Interface review of a minibinder against a SUEL-type lectin domain

The binder covered a surface of exposed strand edges and neighbouring loops on a SUEL-type lectin domain-containing protein from Percomorphaceae. Two strands of the 66-residue minibinder paired with those edges through backbone hydrogen bonds. All structures and effects on binding described here were computed, not measured.

Target sequence: MVCPSPPESGVIHLLSVLYGRADTTTCGENKPRQQLSNTECSQDGSLDKLLQRCEGRKVCEVNAAFFRTSDPCVGIYKYVDTHYVCIPAVHTVTCEDSVADLQCDFGPVISVIGAFYGRSDPTTCSFQRPSSQLQKTDCLRPSSEVSARCDGKHSCSIKASNSVFKDPCYGTYKYLEVSYSCVCK

Starting binder sequence: RPPRPRIPDALRDAGDADAEVTVDDEPAPDVAHAYRGPDGDVWLILRALSPDERDRVRVRVQLPPD

In silico complex, binder last:
């Protein structure tokens, strides 16, 4: 008998990221030819950066500054080309000071896809909170703490608190976002 | 349903940060968007679809110069 049916919910699983230029035509309309001519232009580590930000999330926002660390090819018009698939996961959100419970049936074990602590939007975990605690939405930070405590277990409880995860933004009401799957071993 | 990020109204019609979005080579512009945020920078929003590992999403977008 195979593992249990996959969850209904889908999350982002990144396959590849290019920040640079790999041909002369992509995003090239009305650009001078010299600024399209280097087609061996790529920034190292762009996939790792985007994985840290988006892997296992249902929605992910990044800006141009996120991709830029050093210019891999000065004077060339650059673009982002990324591929991802959507994979089944149990996706949970646990408001600050509540306990996140991760559970698999008997047999399969927890495999964490992604975990983030902070705030990335004004409406999640917002009930009866003053608006001043909801306005900062750029402080959702990846954490390995959930994976470190929960991977390979059948069940796991972890408190969504600053005592477990570093405080990424003082004065903001936070939450823990976790995506995991139950995998056969 | 979890809430989804909204594209600001001012950016829906601008086209400044066009993104090519496909699922298995078919146009799928509702899956991901590029827009200019209030900070003046270009933003990219990626969304998960229903799970199907065979359905590959591709997003290509020009970012503004450094």
């Amino acid at each position: 008998m195979v593992c249990p049916s996959p969850p209904e919910s889908g999350v982002i699983h990144l396959l590849s990221v290019l920040y640079g230029r790999a041909d002369t035509t992509t995003c090239g309309e009305n650009k001078p030819r010299q600024q399209l001519s280097n087609t061996e232009c790529s920034q190292d580590g762009s996939l790792d950066k985007l994985l840290q930000r988006c892997e296992g999330r249902k929605v992910c926002e990044v800006n141009a500054a996120f991709f830029r660390t050093s210019d891999p090819c000065v004077g060339i018009y650059k673009y982002v080309d990324t591929h991802y698939v959507c994979i089944p996961a149990v996706h949970t959100v646990t408001c600050e000071d509540s306990v996140a419970d991760l559970q698999c049936d008997f047999g399969p074990v927890i495999s964490v896809i992604g975990a983030f602590y902070g705030r990335s939007d004004p409406t999640t975990c917002s009930f009866q909170r003053p608006s001043s605690q909801l306005q900062k939405t750029d402080c959702l930070r990846p954490s390995s703490e959930v994976s470190a405590r929960c991977d390979g277990k059948h069940s796991c409880s972890i408190k969504a608190s600053n005592s477990v995860f570093k405080d990424p933004c003082y004065g903001t009401y936070k939450y823990l976002e976790v995506s995991y799957s139950c995998v056969c071993k | 349903r979890p809430p989804r990020p909204r594209i600001p109204d001012a950016l829906r019609d601008a086209g400044d940060a066009d993104a090519e979005v496909t699922v298995d080579d078919e146009p799928a512009p509702d899956v991901a968007h590029a827009y200019r945020g209030p900070d003046g920078d270009v933003w990219l929003i990626l969304r998960a679809l229903s799970p199907d590992e065979r359905d590959r999403v591709r997003v290509r977008v020009q970012l503004p110069p450094d």

Each mutant was compared with the template, the best design up to that point. Edited positions always belong to the binder.

1. Trp43→Glu with Asp66→Thr left predicted binding essentially unchanged, and the template was kept. Trp43 had lain across target Glu61, Val62 and Asn63. Glutamate hydrogen-bonded to Asn63 but brought a like charge near Glu61. Thr66 gave up a salt bridge to target Arg68, while binder Asp41 gained one, so losses and gains may have cancelled.

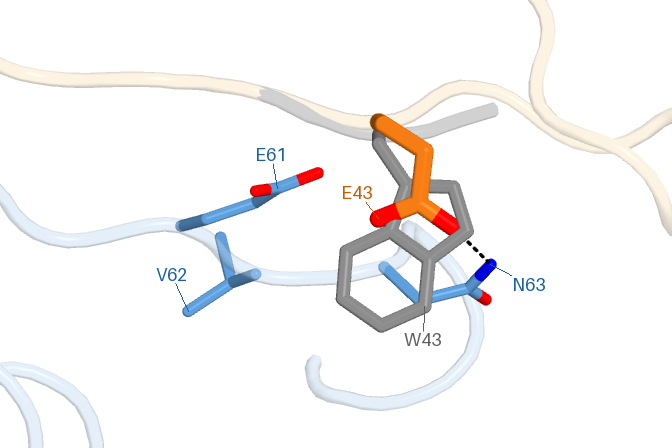
Trp43→Glu beside target Glu61, Val62 and Asn63, with the old side chain gray, the new one orange and target residues blue. Throughout, dashed lines are the polar contacts of just the one model drawn; some don't hold up in repeat predictions, and the text doesn't count them.

2. Val57→Trp ranked about level with the template and was not adopted. Both residues packed against target Tyr84 and paired with its backbone. The larger ring found no additional partner, suggesting that the main chain did most of the work here.

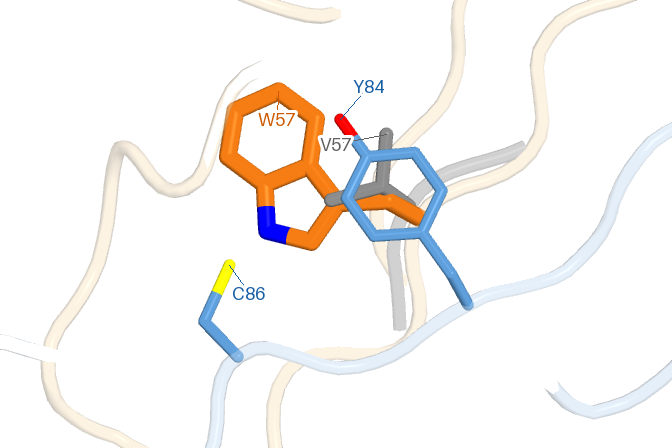
Val57→Trp near target Tyr84 and Cys86.

3. Ala48→His with Asp52→Ser ranked worse and was dropped. Histidine kept alanine's contacts with target Val11 and Lys58, including the backbone hydrogen bond, and also reached Gly10 and Cys86. Ser52 lost aspartate's backbone bond to target Cys86. Either that loss or crowding by the histidine could have been responsible.

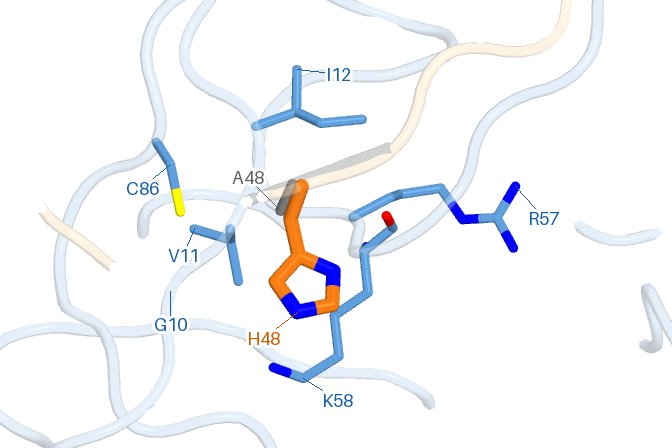
Ala48→His among target Gly10, Val11, Lys58 and Cys86.

4. Leu49→Val with Leu63→Ala improved predicted binding, and this mutant became the template. Val49 only grazed target Cys86, where leucine had packed. Leu63 had rested against target Tyr19, Ala64, Phe67 and Val80, whereas alanine touched Tyr19, Lys78 and Tyr79 and formed a backbone hydrogen bond with Lys78. The small side chain may have let the main chain settle closer and extend the strand pairing, although neither edit was tested alone.

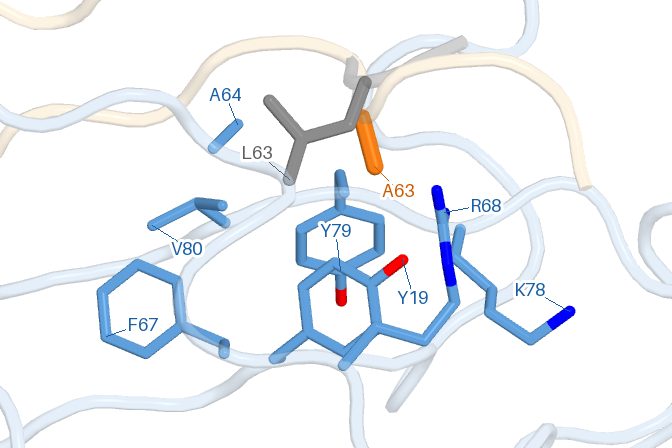
Leu63→Ala near target Tyr19, Lys78, Tyr79 and Val80.

5. Predicted affinity fell sharply with Pro3→Lys and Val59→Ala, and both were discarded. Lys3 touched target Thr123, where proline had had no steady partner. Ala59 retained valine's backbone bond to target Thr82. These contacts did not explain the fall, though alanine is a poorer strand former than valine and might have loosened the pairing.

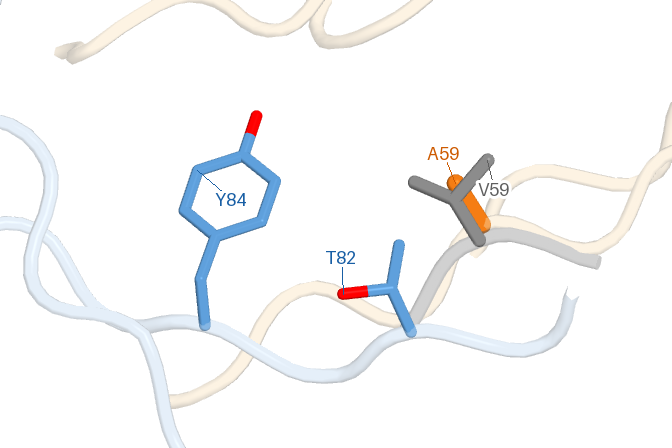
Val59→Ala beside target Thr82 and Tyr84.

6. Val42→Gln with Ser50→Arg ranked far lower, so the template stood. Glutamine preserved the backbone bond to target Ala64 but lost valine's packing against it. Arg50 made no lasting contact, whereas serine had hydrogen-bonded to the backbone of target Glu8. Both sites may have suited a compact side chain better than a long, flexible one.

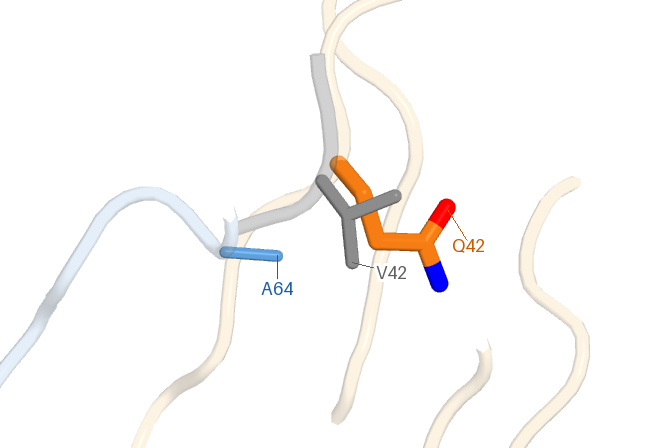
Val42→Gln next to target Ala64.

7. His33→Ser with Leu44→Ile ranked higher and was carried forward. Position 33 had no steady target contact before or after. Ile44 kept the backbone bond to target Val62 and added packing against Ala64 and Val80. A β-branched residue suits a strand and plausibly fitted this nonpolar patch better, but a contribution from Ser33 could not be excluded.

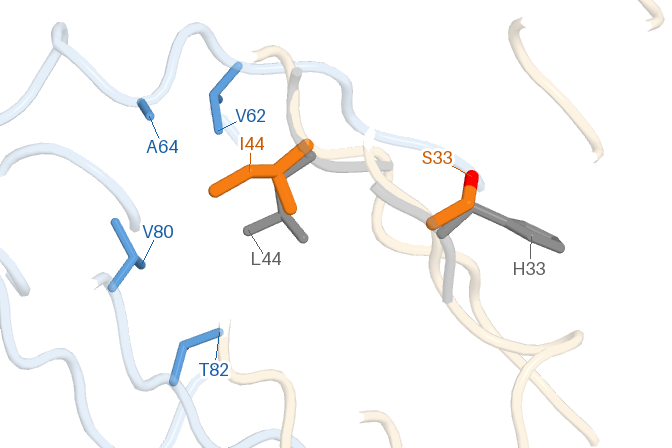
Leu44→Ile and His33→Ser, with target Val62, Ala64, Val80 and Thr82.

8. Arg47→Leu with Gln62→Leu reduced predicted binding and was set aside. Leu47 maintained the backbone hydrogen bond to target Tyr84 and added packing on target Val59. Leu62 touched target Tyr77 as well as glutamine's partner, Cys27. The extra nonpolar contact brought no net benefit, perhaps because these sites preferred polar residues or because binder Asp41 lost its hydrogen bond to target Asn63.

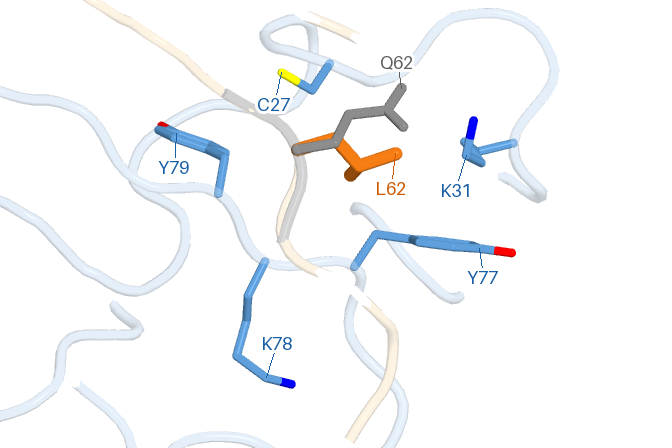
Gln62→Leu near target Cys27, Lys31 and Tyr77.

9. Leu46→Gly ranked far worse and was rejected. Leucine had paired with the backbone of target Cys60 and packed against Tyr84, linking both target edges. With glycine, the binder could no longer be placed with confidence. Removing the hydrophobic side chain and making the strand more flexible probably undid a central anchor.

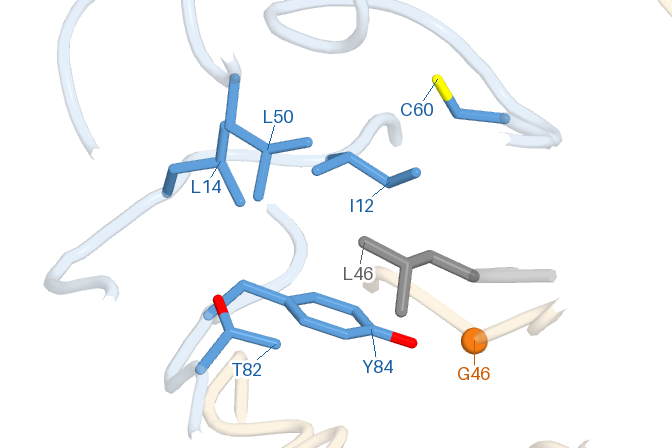
Leu46→Gly, overlaid on the template's pose, among target Ile12, Leu14, Leu50, Cys60, Thr82 and Tyr84.

10. With Gln62→Glu, predicted affinity rose, giving a new template. Glutamate stayed against target Cys27 and added both packing and a hydrogen bond to Tyr77. A carboxylate is a good acceptor for a tyrosine hydroxyl, which may explain the gain from this single edit. Binder Asp18, Ala63 and Pro65 also picked up contacts with target Cys27, Tyr79 and Tyr77, respectively.

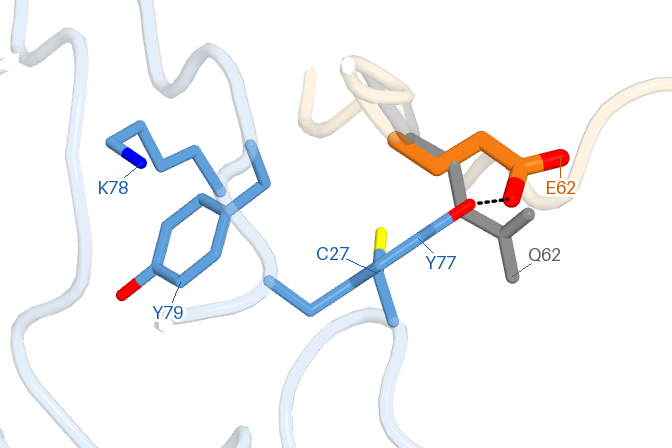
Gln62→Glu beside target Cys27, Tyr77, Lys78 and Tyr79.

11. Ala48→Leu with Ala63→Leu greatly reduced predicted binding, and both alanines were retained. Leu48 reached target Ile12 and Cys86 but lost the backbone bond to Lys58. Leu63 packed against target Ala64 and Val80 and traded its backbone pairing with Lys78 for a hydrogen bond to Tyr77. At both sites, bulk seemed to push the main chain away from its partner.

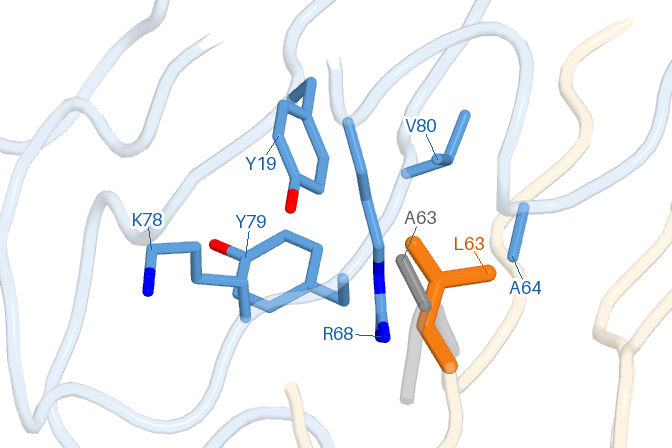
Ala63→Leu near target Tyr19, Ala64, Lys78 and Val80.

12. Arg6→Asp with Val57→Leu ranked lower and was not kept. Neither residue at position 6 made steady contact with the target. Leu57 preserved valine's interactions with target Tyr84 and added Val85. The contacts offered no explanation, and since tryptophan had been tolerated at 57, size alone was an unlikely cause.

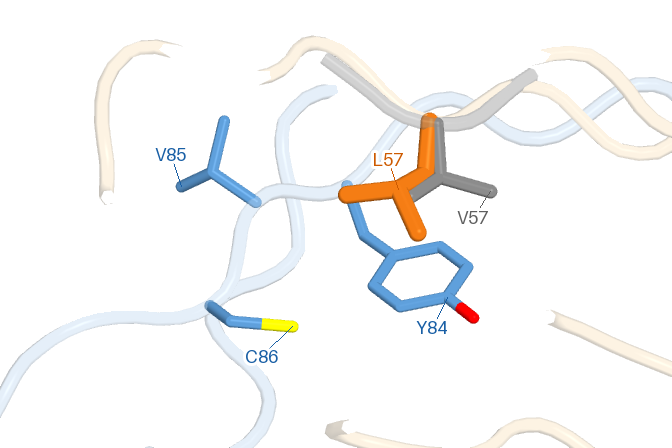
Val57→Leu beside target Tyr84, Val85 and Cys86.

13. Ala63→Val lowered predicted affinity, so alanine stayed. Valine kept the backbone bond to target Lys78 and the packing on Tyr19 and Tyr79, and added Arg68 and Val80. Although new salt bridges formed elsewhere, binder Asp18, Asp41 and Val42 lost their contacts with target Cys27, Asn63 and Ala64, respectively. Even this modest enlargement apparently shifted the surrounding fit.

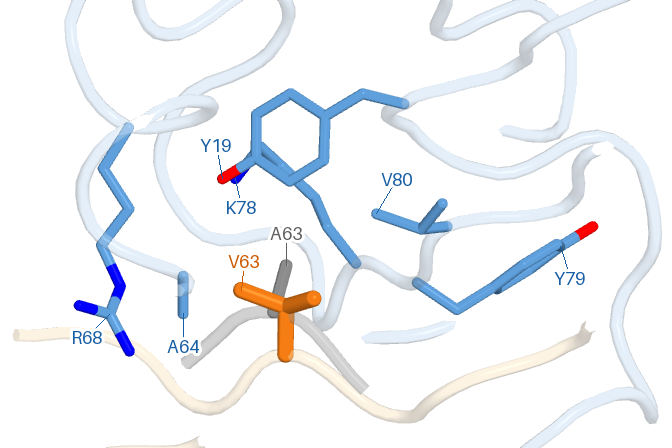
Ala63→Val among target Tyr19, Arg68, Lys78, Tyr79 and Val80.

14. Arg47→Val with Pro65→Ala ranked worse, leaving the template in place. Val47 made the same backbone bond to target Tyr84 as arginine. Ala65 exchanged proline's packing on target Tyr77 for a backbone hydrogen bond to Arg68, and binder Ile44 lost touch with target Ala64. A more flexible tail or the loss of arginine could have been the cause.

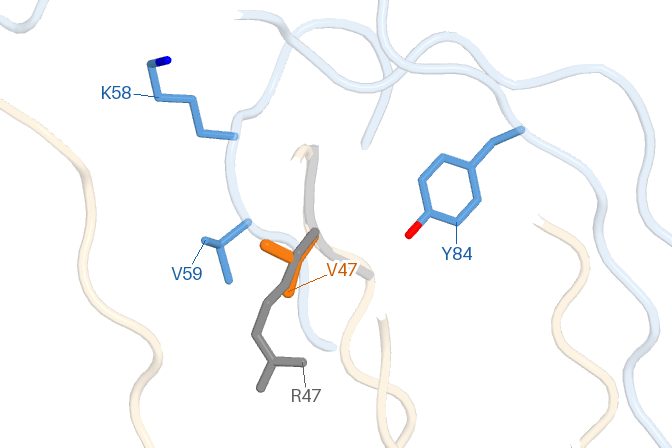
Arg47→Val near target Lys58, Val59 and Tyr84.

15. Glu62→Phe with Pro64→Ile ranked much lower and was abandoned. Phenylalanine packed on target Thr26, Cys27 and Tyr79 but gave up glutamate's hydrogen bond to Tyr77. Ile64 replaced proline's backbone bond to target Arg68 with packing on Tyr19, Ala64, Tyr79 and Val80. The added hydrophobic bulk probably rearranged this end of the interface at the expense of its polar contacts.

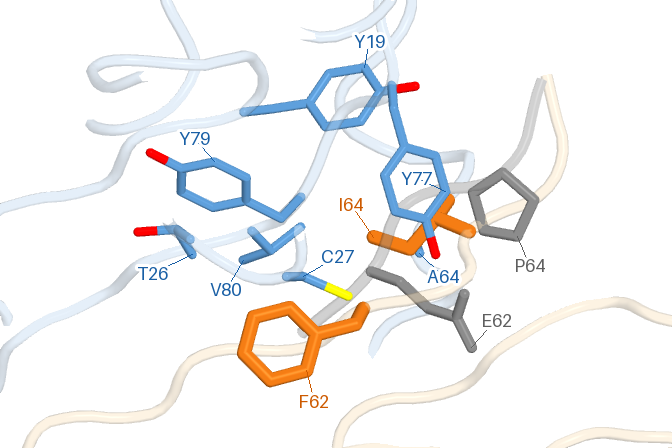
Glu62→Phe and Pro64→Ile near target Tyr19, Thr26, Cys27, Tyr77 and Tyr79.

16. Predicted binding was heavily reduced by Asp41→Ser with Glu62→Leu, and the template was retained. Serine scarcely reached target Asn63, to which aspartate had hydrogen-bonded. Leu62 still packed on target Cys27 and Tyr77, but its side chain could not accept a hydrogen bond. Losing both carboxylates was the likely cost, though their shares could not be separated.

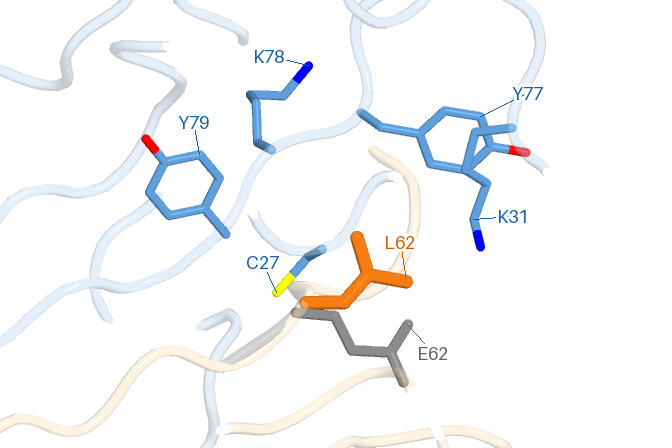
Glu62→Leu near target Cys27, Lys31 and Tyr77.

The best design overall was mutant 10, which carried His33→Ser, Leu44→Ile, Leu49→Val, Gln62→Glu and Leu63→Ala. It ranked far higher than the starting binder, and its interface was predicted with confidence.

Best binder sequence: RPPRPRIPDALRDAGDADAEVTVDDEPAPDVASAYRGPDGDVWIILRAVSPDERDRVRVRVEAPPD

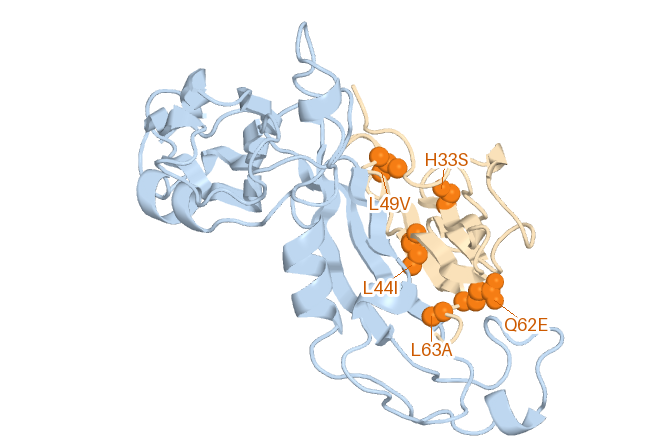
The whole complex, with the target pale blue, the binder pale orange and side chains that differ from the start as orange spheres.

The predictions favored a binder that paired along both target edges. Binder residues 42, 44, 46 and 48 bonded to the backbone of target Ala64, Val62, Cys60 and Lys58, while binder residues 57, 59, 61 and 63 did so with target Tyr84, Thr82, Val80 and Lys78. Within that frame, the preferred binder side chains were hydrophobic at 46, isoleucine at 44, alanine at 63 and glutamate at 62, facing target Tyr77. The single edits at 46, 62 and 63 gave the firmest evidence. Paired edits suggested also keeping binder Asp41, Val42, Arg47, Ala48, Ser50, Val59 and the prolines at 64 and 65, while 43, 57 and 66 tolerated some change.

The predictions argued against glycine at binder position 46, added bulk at 63 and probably 48, and nonpolar replacements at 62. Extra side-chain contact often came with a lower rank, and the favored designs combined close backbone pairing with a few well-placed polar groups.